Student: An arginine sits on a helix in the middle of this site, with antibody loops gathered around it. The target is an NTP-binding protein from Pseudomonadota, and the binder is an Fv, numbered sequentially along each chain.

Target: MISERDGQLFITGAMNQQTVPELQPEGELLVVQADRVVNLAGIEAVDSSAIAVLLSWKRAALAAGKQLSIVSAPAAFVSLASLYSVTPFLFPELSADGSRTSVQH

Starting design: VH: QVQLVQSGAEVKKPGASVKVSCKASGYTFTINNMNWMRQAPGQGLEWMGWIVAYENLTTYADKFQGRVTFTLDTSISTAYMELSRLRSDDTAVYYCARRDVEYRSTIAYWGQGTLVTVSS VL: DVVMTQSPLSLPVTLGQPASISCRSSQSPSLAFLLIQRHWYLQKPGQSPQLLIYLDSNRASGVPDRFSGSGSGTDFTLKISRVEAEDVGVYYCMQDNFLFYTFGQGTKLEIK

Predicted structure:
């Protein structure tokens, strides 16, 4: 479920294969409208599809000239981002280099 | 109604660099993202990477990493692609193309292409 | 890495007859297996590529309804119900996983 308050988007419940088909298009519409903070404190379950959804939202926001940042992500989520080598894209504040000099394979 | 106009054809020698420009035209249009593709003569399309102005983020396809640089100058609505250490197999038509929110951020608008010929 | 394989690579068709082009991903990357988006582009002779179908089955603005797309798993198909002369060109499938794009090799459609 996505709820909006003061420009923040609060994601609650599951963010997995069963919920992502409806969640992705809903969030996409919201992230292209304004700069957003996506708050993950209320998510109960995640799998790798959650990374894909956030990548898709970040890309849509950037294409619309909007900022998107993510806060309160569970440690498992940050670990998944690191596993897929997308930490600099989703969590730029966690990059030790602070540059675009990411390794790509 | 978006139009991307690229710089003209170039002839280069091996080892040189080339910089292709891509200017958005139309009123109130702002470049905030750009993709670059190329197409060697008689060959298919090959994606080279993308840039977004926001947060100065770039991604280069592995094949071009270390040889290509993308830049955006939003004040003049122009994107640039620079390819260095040119080889004969870099002879291709180079395209800029941008995403559009109306098509769910799919690449939808393409420039006319810029032929770059690398010959000794 | 993902490889997109198109079939056929050359497609001669009689005017008014149907045509079908298929595209297959070599593997599902673990990150993108649920949100792989797939598109079709047409490059007419002497022109830049143009978006034809996006997100498997949506026609871009101005694309006639004789064009349709569908996809399932790693397989993805473009169909033309009745080929017309202006349909000649090279058709490319493209896979989009939100960081990287991969084009198929292209299918050259010609009128017999």
């Amino acid at each position: 479920m996505i709820s909006e308050r003061d420009g923040q988007l609060f994601i609650t419940g599951a963010m997995n294969q069963q919920t992502v088909p409806e969640l992705q298009p809903e969030g996409e519409l919201l992230v292209v409208q304004a700069d957003r903070v996506v708050n993950l404190a209320g998510i109960e379950a995640v799998d790798s599809s959650a990374i894909a959804v956030l990548l898709s939202w970040k890309r849509a926001a950037l294409a619309a000239g909007k900022q998107l940042s993510i806060v309160s992500a569970p440690a498992a989520f940050v670990s998944l981002a690191s596993l897929y080598s997308v930490t600099p894209f989703l969590f730029p504040e966690l990059s030790a280099d602070g540059s675009r000099t990411s390794v790509q394979h | 109604q978006v139009q991307l106009v690229q710089s003209g054809a170039e002839v280069k020698k091996p080892g040189a660099s080339v910089k292709v420009s891509c200017k958005a035209s139309g009123y109130t249009f702002t470049i905030n993202n750009m993709n670059w593709m190329r197409q060697a003569p008689g060959q298919g399309l090959e994606w080279m990477g993308w840039i977004v102005a926001y947060e100065n983020l770039t991604t280069y396809a592995d094949k071009f990493q270390g040889r290509v640089t993308f830049t955006l100058d939003t004040s003049i609505s122009t994107a640039y692609m620079e390819l260095s250490r040119l080889r004969s197999d870099d002879t291709a038509v180079y395209y800029c193309a941008r995403r559009d929110v109306e098509y769910r951020s799919t690449i939808a608008y393409w420039g006319q292409g810029t032929l770059v010929t690398v010959s000794s | 890495d993902v490889v997109m394989t198109q079939s056929p690579l050359s497609l001669p068709v009689t005017l008014g007859q149907p045509a079908s082009i298929s595209c297959r991903s070599s593997q599902s990357p673990s990150l993108a297996f649920l949100l792989i988006q797939r598109h079709w582009y047409l490059q007419k002779p002497g022109q830049s590529p143009q978006l034809l179908i996006y997100l498997d089955s949506n026609r871009a603005s101005g694309v006639p309804d004789r064009f349709s797309g569908s996809g399932s798993g790693t397989d993805f198909t473009l169909k033309i119900s009745r080929v017309e002369a202006e349909d000649v060109g090279v058709y490319y499938c493209m896979q989009d996983n939100f960081l990287f794009y991969t084009f198929g090799q292209g299918t050259k459609l010609e009128i017999k």

How do they meet?

Tutor: The structures and every effect on binding described here come from computation, not experiment. That arginine, target R59, forms a salt bridge with VL D96 and lies against VL F98. VH R104 pairs with target E28, while VH W50, VH L57 and VL L99 surround target F89. Residues without a VH or VL label are the target's. Each round builds on the template, the best design so far.

Student: What does VH R104K do?

Tutor: The modelled interaction gets weaker. Arginine hydrogen-bonds to Q24 as well as pairing with E28, whereas the lysine variant has no reliable placement. Lysine keeps the charge, so the broad guanidinium group probably matters.

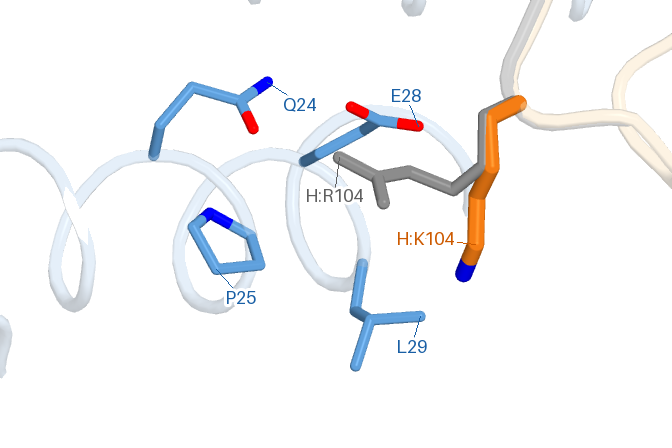
VH R104K overlaid on the template pose near Q24 and E28, with the old side chain gray, the new one orange and target residues blue. Each close-up shows one of several predicted models, with close polar atoms joined by dashes; the discussion ignores those that don't recur across predictions.

Student: And VL D96W?

Tutor: It comes out behind in the prediction. Tryptophan cannot replace the salt bridge to R59, and its bulk may crowd the site, though its position is uncertain.

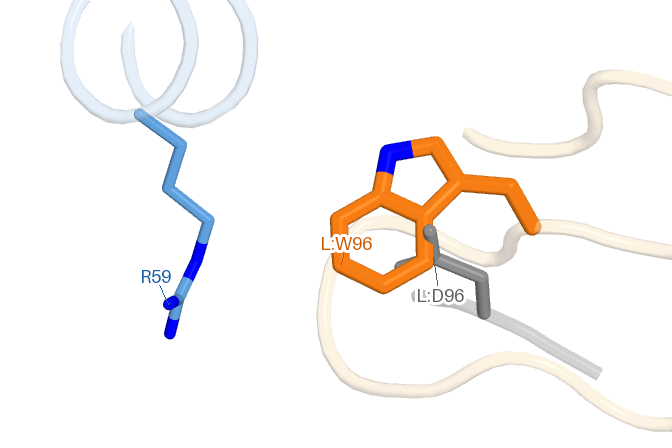
VL D96W beside target R59.

Student: How about VH N32W with VL F98K?

Tutor: The pair weakens the modelled interaction. The asparagine hydrogen-bonds to the A63 backbone, and the phenylalanine rests on L55, S56 and R59. The new contacts are unresolved. Lysine beside R59 could be repelled, but either substitution may be responsible.

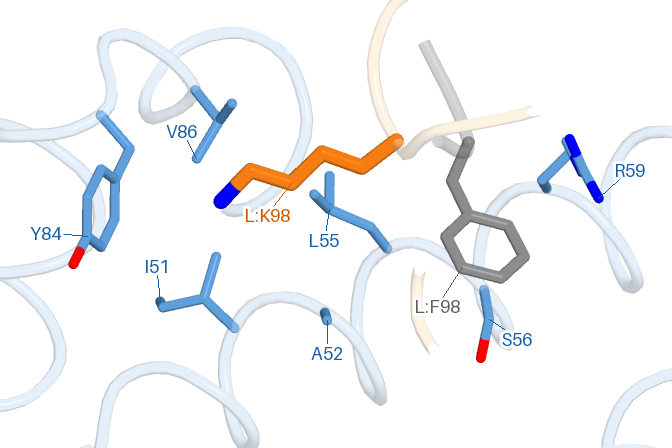
VL F98K overlaid on the template pose near L55, S56 and R59.

Student: What happens with VL Y101I?

Tutor: Predicted binding weakens. The tyrosine only grazes R59 and the variant has no dependable pose, so the contacts don't explain the loss.

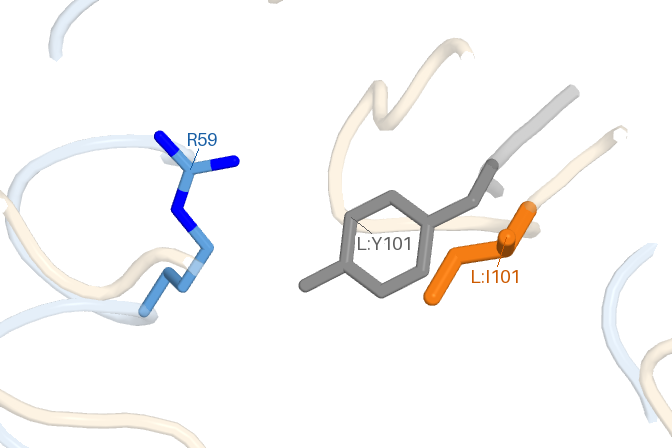
VL Y101I beside target R59.

Student: And VL F98L with VL Y101L?

Tutor: This also comes out behind in the prediction, with no trustworthy structure. Leucines stay hydrophobic but may lack the flat surface that suits the helix around R59. Their separate effects are unknown.

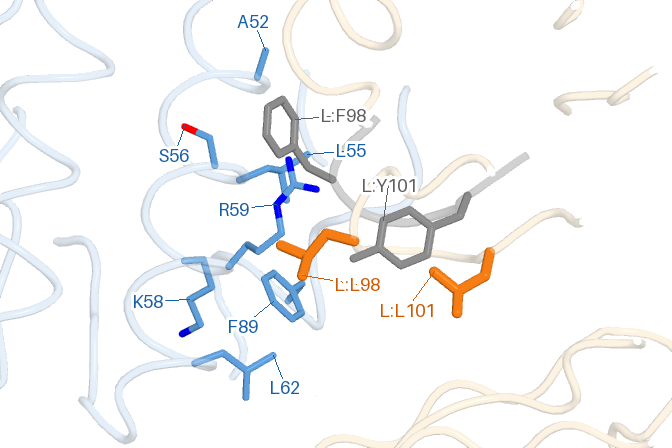
VL F98L and VL Y101L near L55, S56 and R59.

Student: What about VH S105I, VL F33Y and VL L35F together?

Tutor: The modelled interaction gets weaker. In the template, the serine brushes R59, A60 and A63, VL F33 has no consistent partner, and the leucine touches A52. Larger side chains might crowd the helix, but the variant's geometry is too uncertain to tell.

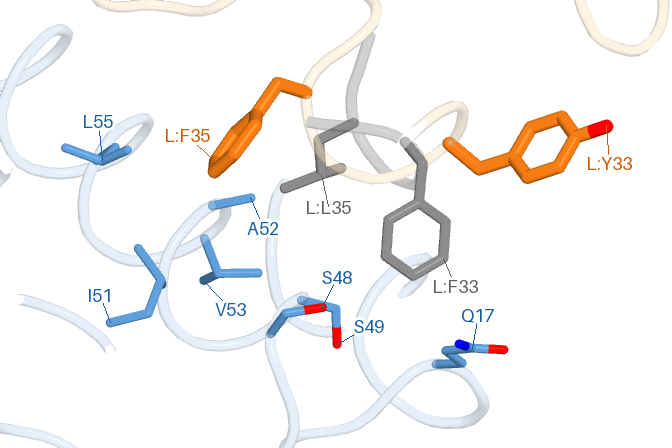
VL L35F and VL F33Y overlaid on the template pose near S49, A52 and L55.

Student: How do VH R104G, VL S30R and VL L99F fare?

Tutor: They come out about level in the prediction, so the starting design remains the template. Glycine gives up Q24 and E28, and the new VL arginine finds no steady partner. The phenylalanine reaches beyond F89 to V86 and V103, so gains may offset losses.

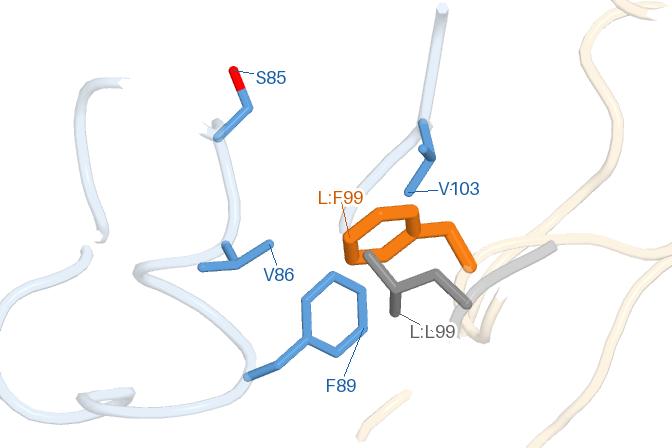
VL L99F near V86, F89 and V103.

Student: And VH R104L alone?

Tutor: It falls behind in the prediction. Its placement is unclear, but leucine can supply neither the hydrogen bond to Q24 nor the salt bridge to E28.

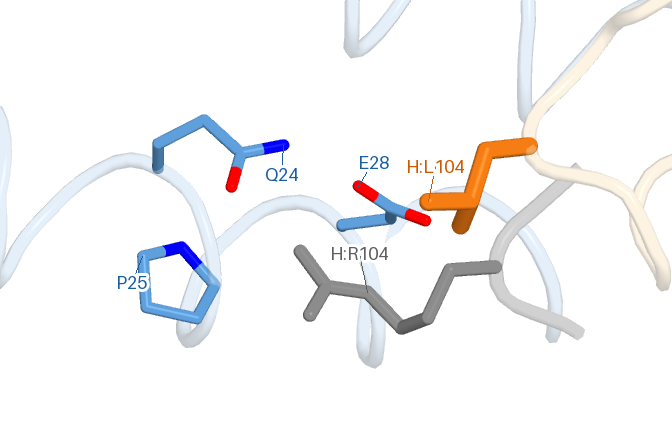
VH R104L near Q24, P25 and E28.

Student: What does VL A32F do?

Tutor: The modelled interaction gets stronger, and this variant becomes the template. Alanine makes no lasting contact, whereas phenylalanine settles against S48 and Y84, and neighbouring VL L31 gains a backbone hydrogen bond to S48. The ring appears to cover surface that a methyl group cannot reach.

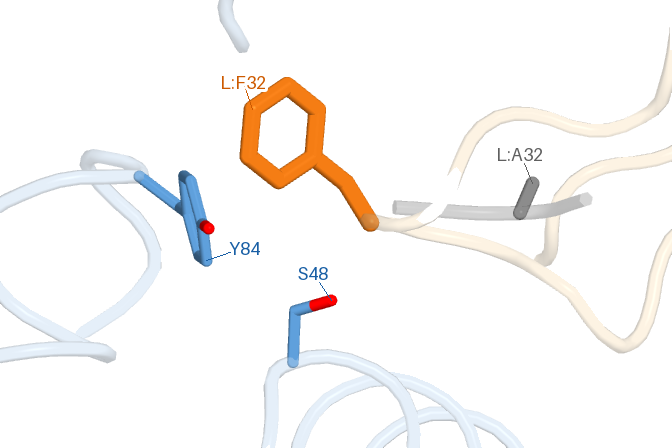
VL A32F near S48 and Y84, with the old binder overlaid on the new pose.

Student: And VH R104G with VL F32P?

Tutor: They come out far behind in the prediction, without a credible pose. Both the salt bridge to E28 and the ring against S48 and Y84 are removed, and proline may also distort its loop.

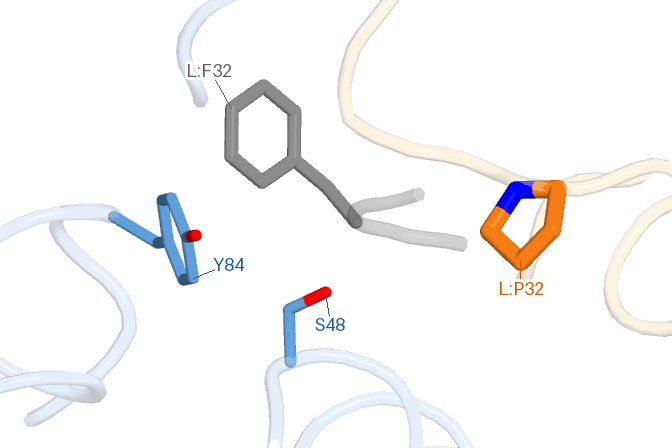
VL F32P overlaid on the template pose near S48 and Y84.

Student: What about VH R104S?

Tutor: The modelled interaction gets much weaker. Serine is polar, but it is uncharged and probably too short to stand in for arginine at Q24 and E28. No firm pose emerges.

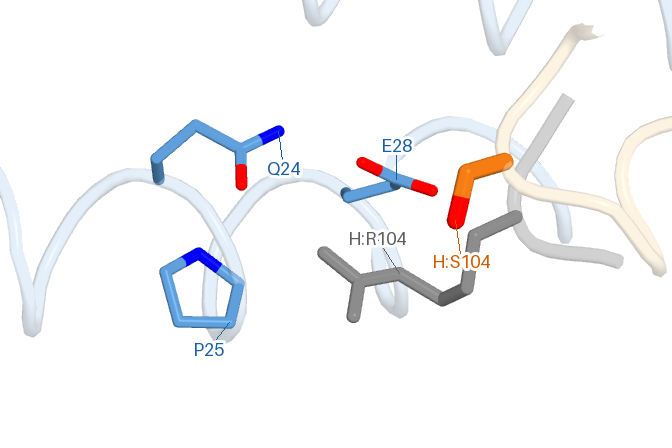
VH R104S near Q24, P25 and E28.

Student: How does VH R99D with VH S105F do?

Tutor: The prediction is essentially unchanged, and the template stays. Aspartate removes a positive charge beside R59 but only skims A63. Phenylalanine presses on E28, V32, A60 and A63, where serine hardly reaches. Meanwhile VH V101 loses V32 and VL F32 loses Y84, which may cancel any benefit.

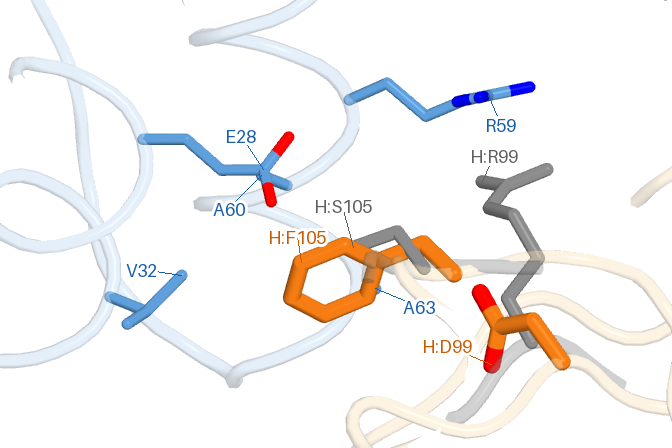
VH S105F and VH R99D near E28, V32, R59 and A63.

Student: And VH N32P with VH Y54H?

Tutor: The pair comes out ahead in the prediction and enters the template. Proline loses the hydrogen bond to the A63 backbone, and histidine still touches Q67 but drops that residue's hydrogen bond and the L62 contact. Those losses don't explain a gain. Shifts elsewhere might, as VH R99 meets A63, VL F32 meets A52, and VL L34 trades Q17 for V20.

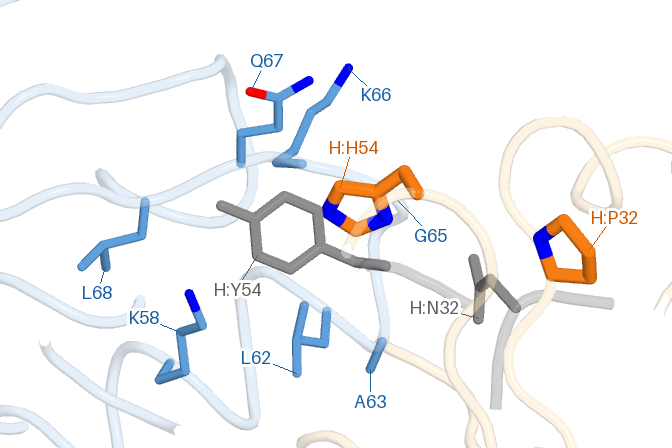
VH Y54H and VH N32P near L62, A63 and Q67.

Student: What about VH W50V, VH T59K and VL D96G?

Tutor: The modelled interaction gets far weaker, and the binder sits differently. Valine loses tryptophan's contact with F89, and glycine loses aspartate's bonds to R59. Lysine merely brushes L29, away from threonine's neighbours F89, T101 and V103. Stripping both hydrophobic and charged contacts plausibly unseats the binder.

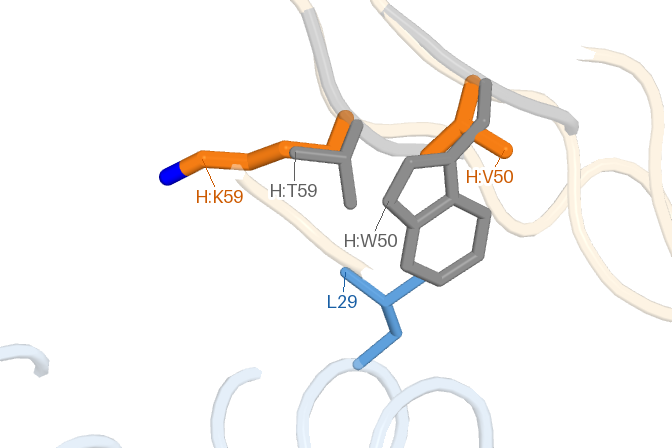
VH T59K and VH W50V with target L29, the old binder overlaid on the new pose.

Student: And VH F29Q with VL L99F?

Tutor: Predicted binding holds about steady, so neither is carried into the template here. VH position 29 has no stable contact before or after, and phenylalanine covers V86 and F89, as leucine already does in this template.

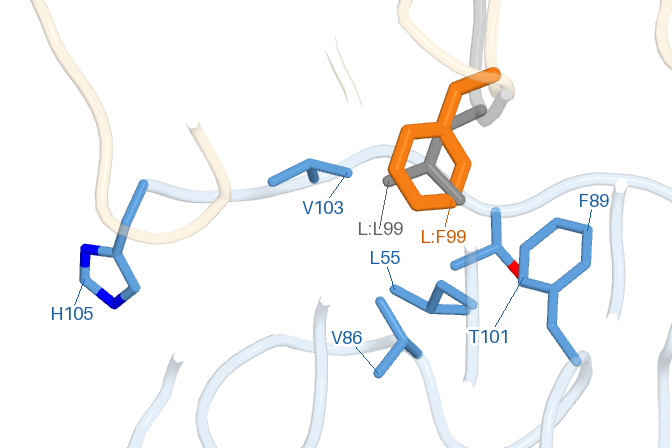
VL L99F near V86, F89 and V103.

Student: What happens with VH F29Q, VH P32N and VH H54Y?

Tutor: The modelled interaction gets stronger, and all three are kept. Glutamine now touches A64, asparagine meets G65, and tyrosine adds L62 to its Q67 contact. Nearby, VH N33 gains a hydrogen bond to the L62 backbone. Two substitutions restore starting residues, so only VH F29Q separates this design from the lower-ranked VL A32F template. Given the previous round, its benefit seems to depend on the other residues present.

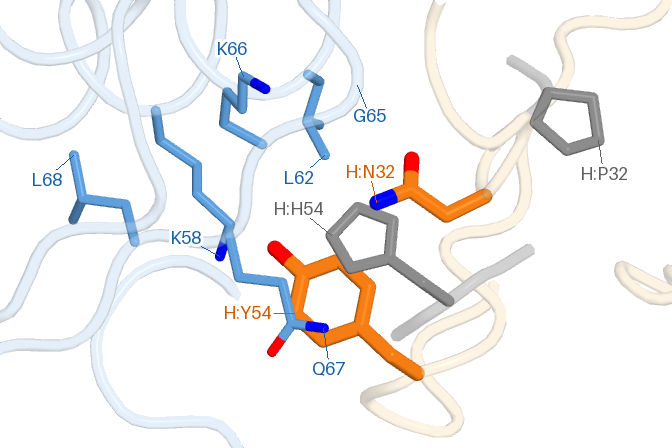
VH H54Y and VH P32N near L62, G65 and Q67.

Student: Which design ranks highest overall?

Tutor: That one, which comes out far ahead of the start in the prediction and differs from it by VH F29Q and VL A32F.

Final design: VH: QVQLVQSGAEVKKPGASVKVSCKASGYTQTINNMNWMRQAPGQGLEWMGWIVAYENLTTYADKFQGRVTFTLDTSISTAYMELSRLRSDDTAVYYCARRDVEYRSTIAYWGQGTLVTVSS VL: DVVMTQSPLSLPVTLGQPASISCRSSQSPSLFFLLIQRHWYLQKPGQSPQLLIYLDSNRASGVPDRFSGSGSGTDFTLKISRVEAEDVGVYYCMQDNFLFYTFGQGTKLEIK

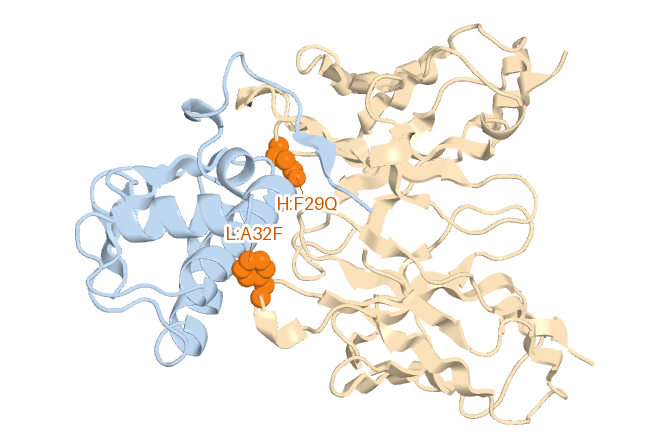
The final complex, with the target pale blue, the binder pale orange, and VH F29Q and VL A32F as orange spheres.

Student: So what does this target want from a binder?

Tutor: The predictions favor matching its helical charges, with aspartate at VL 96 for R59 and arginine at VH 104 for E28. They also favor aromatic rings at VL 32 against I51, A52 and Y84 and, on evidence from combined substitutions, at VL 98 along L55 and R59 and at VH 50 on F89. Either leucine or phenylalanine seems to serve at VL 99. Near L62 to Q67, they favor VH Q29 together with VH N32 and VH Y54. They argue against replacing the VH 104 arginine on its own, even with lysine, removing the acid beside R59, or trading those rings or VL Y101 for nonaromatic side chains.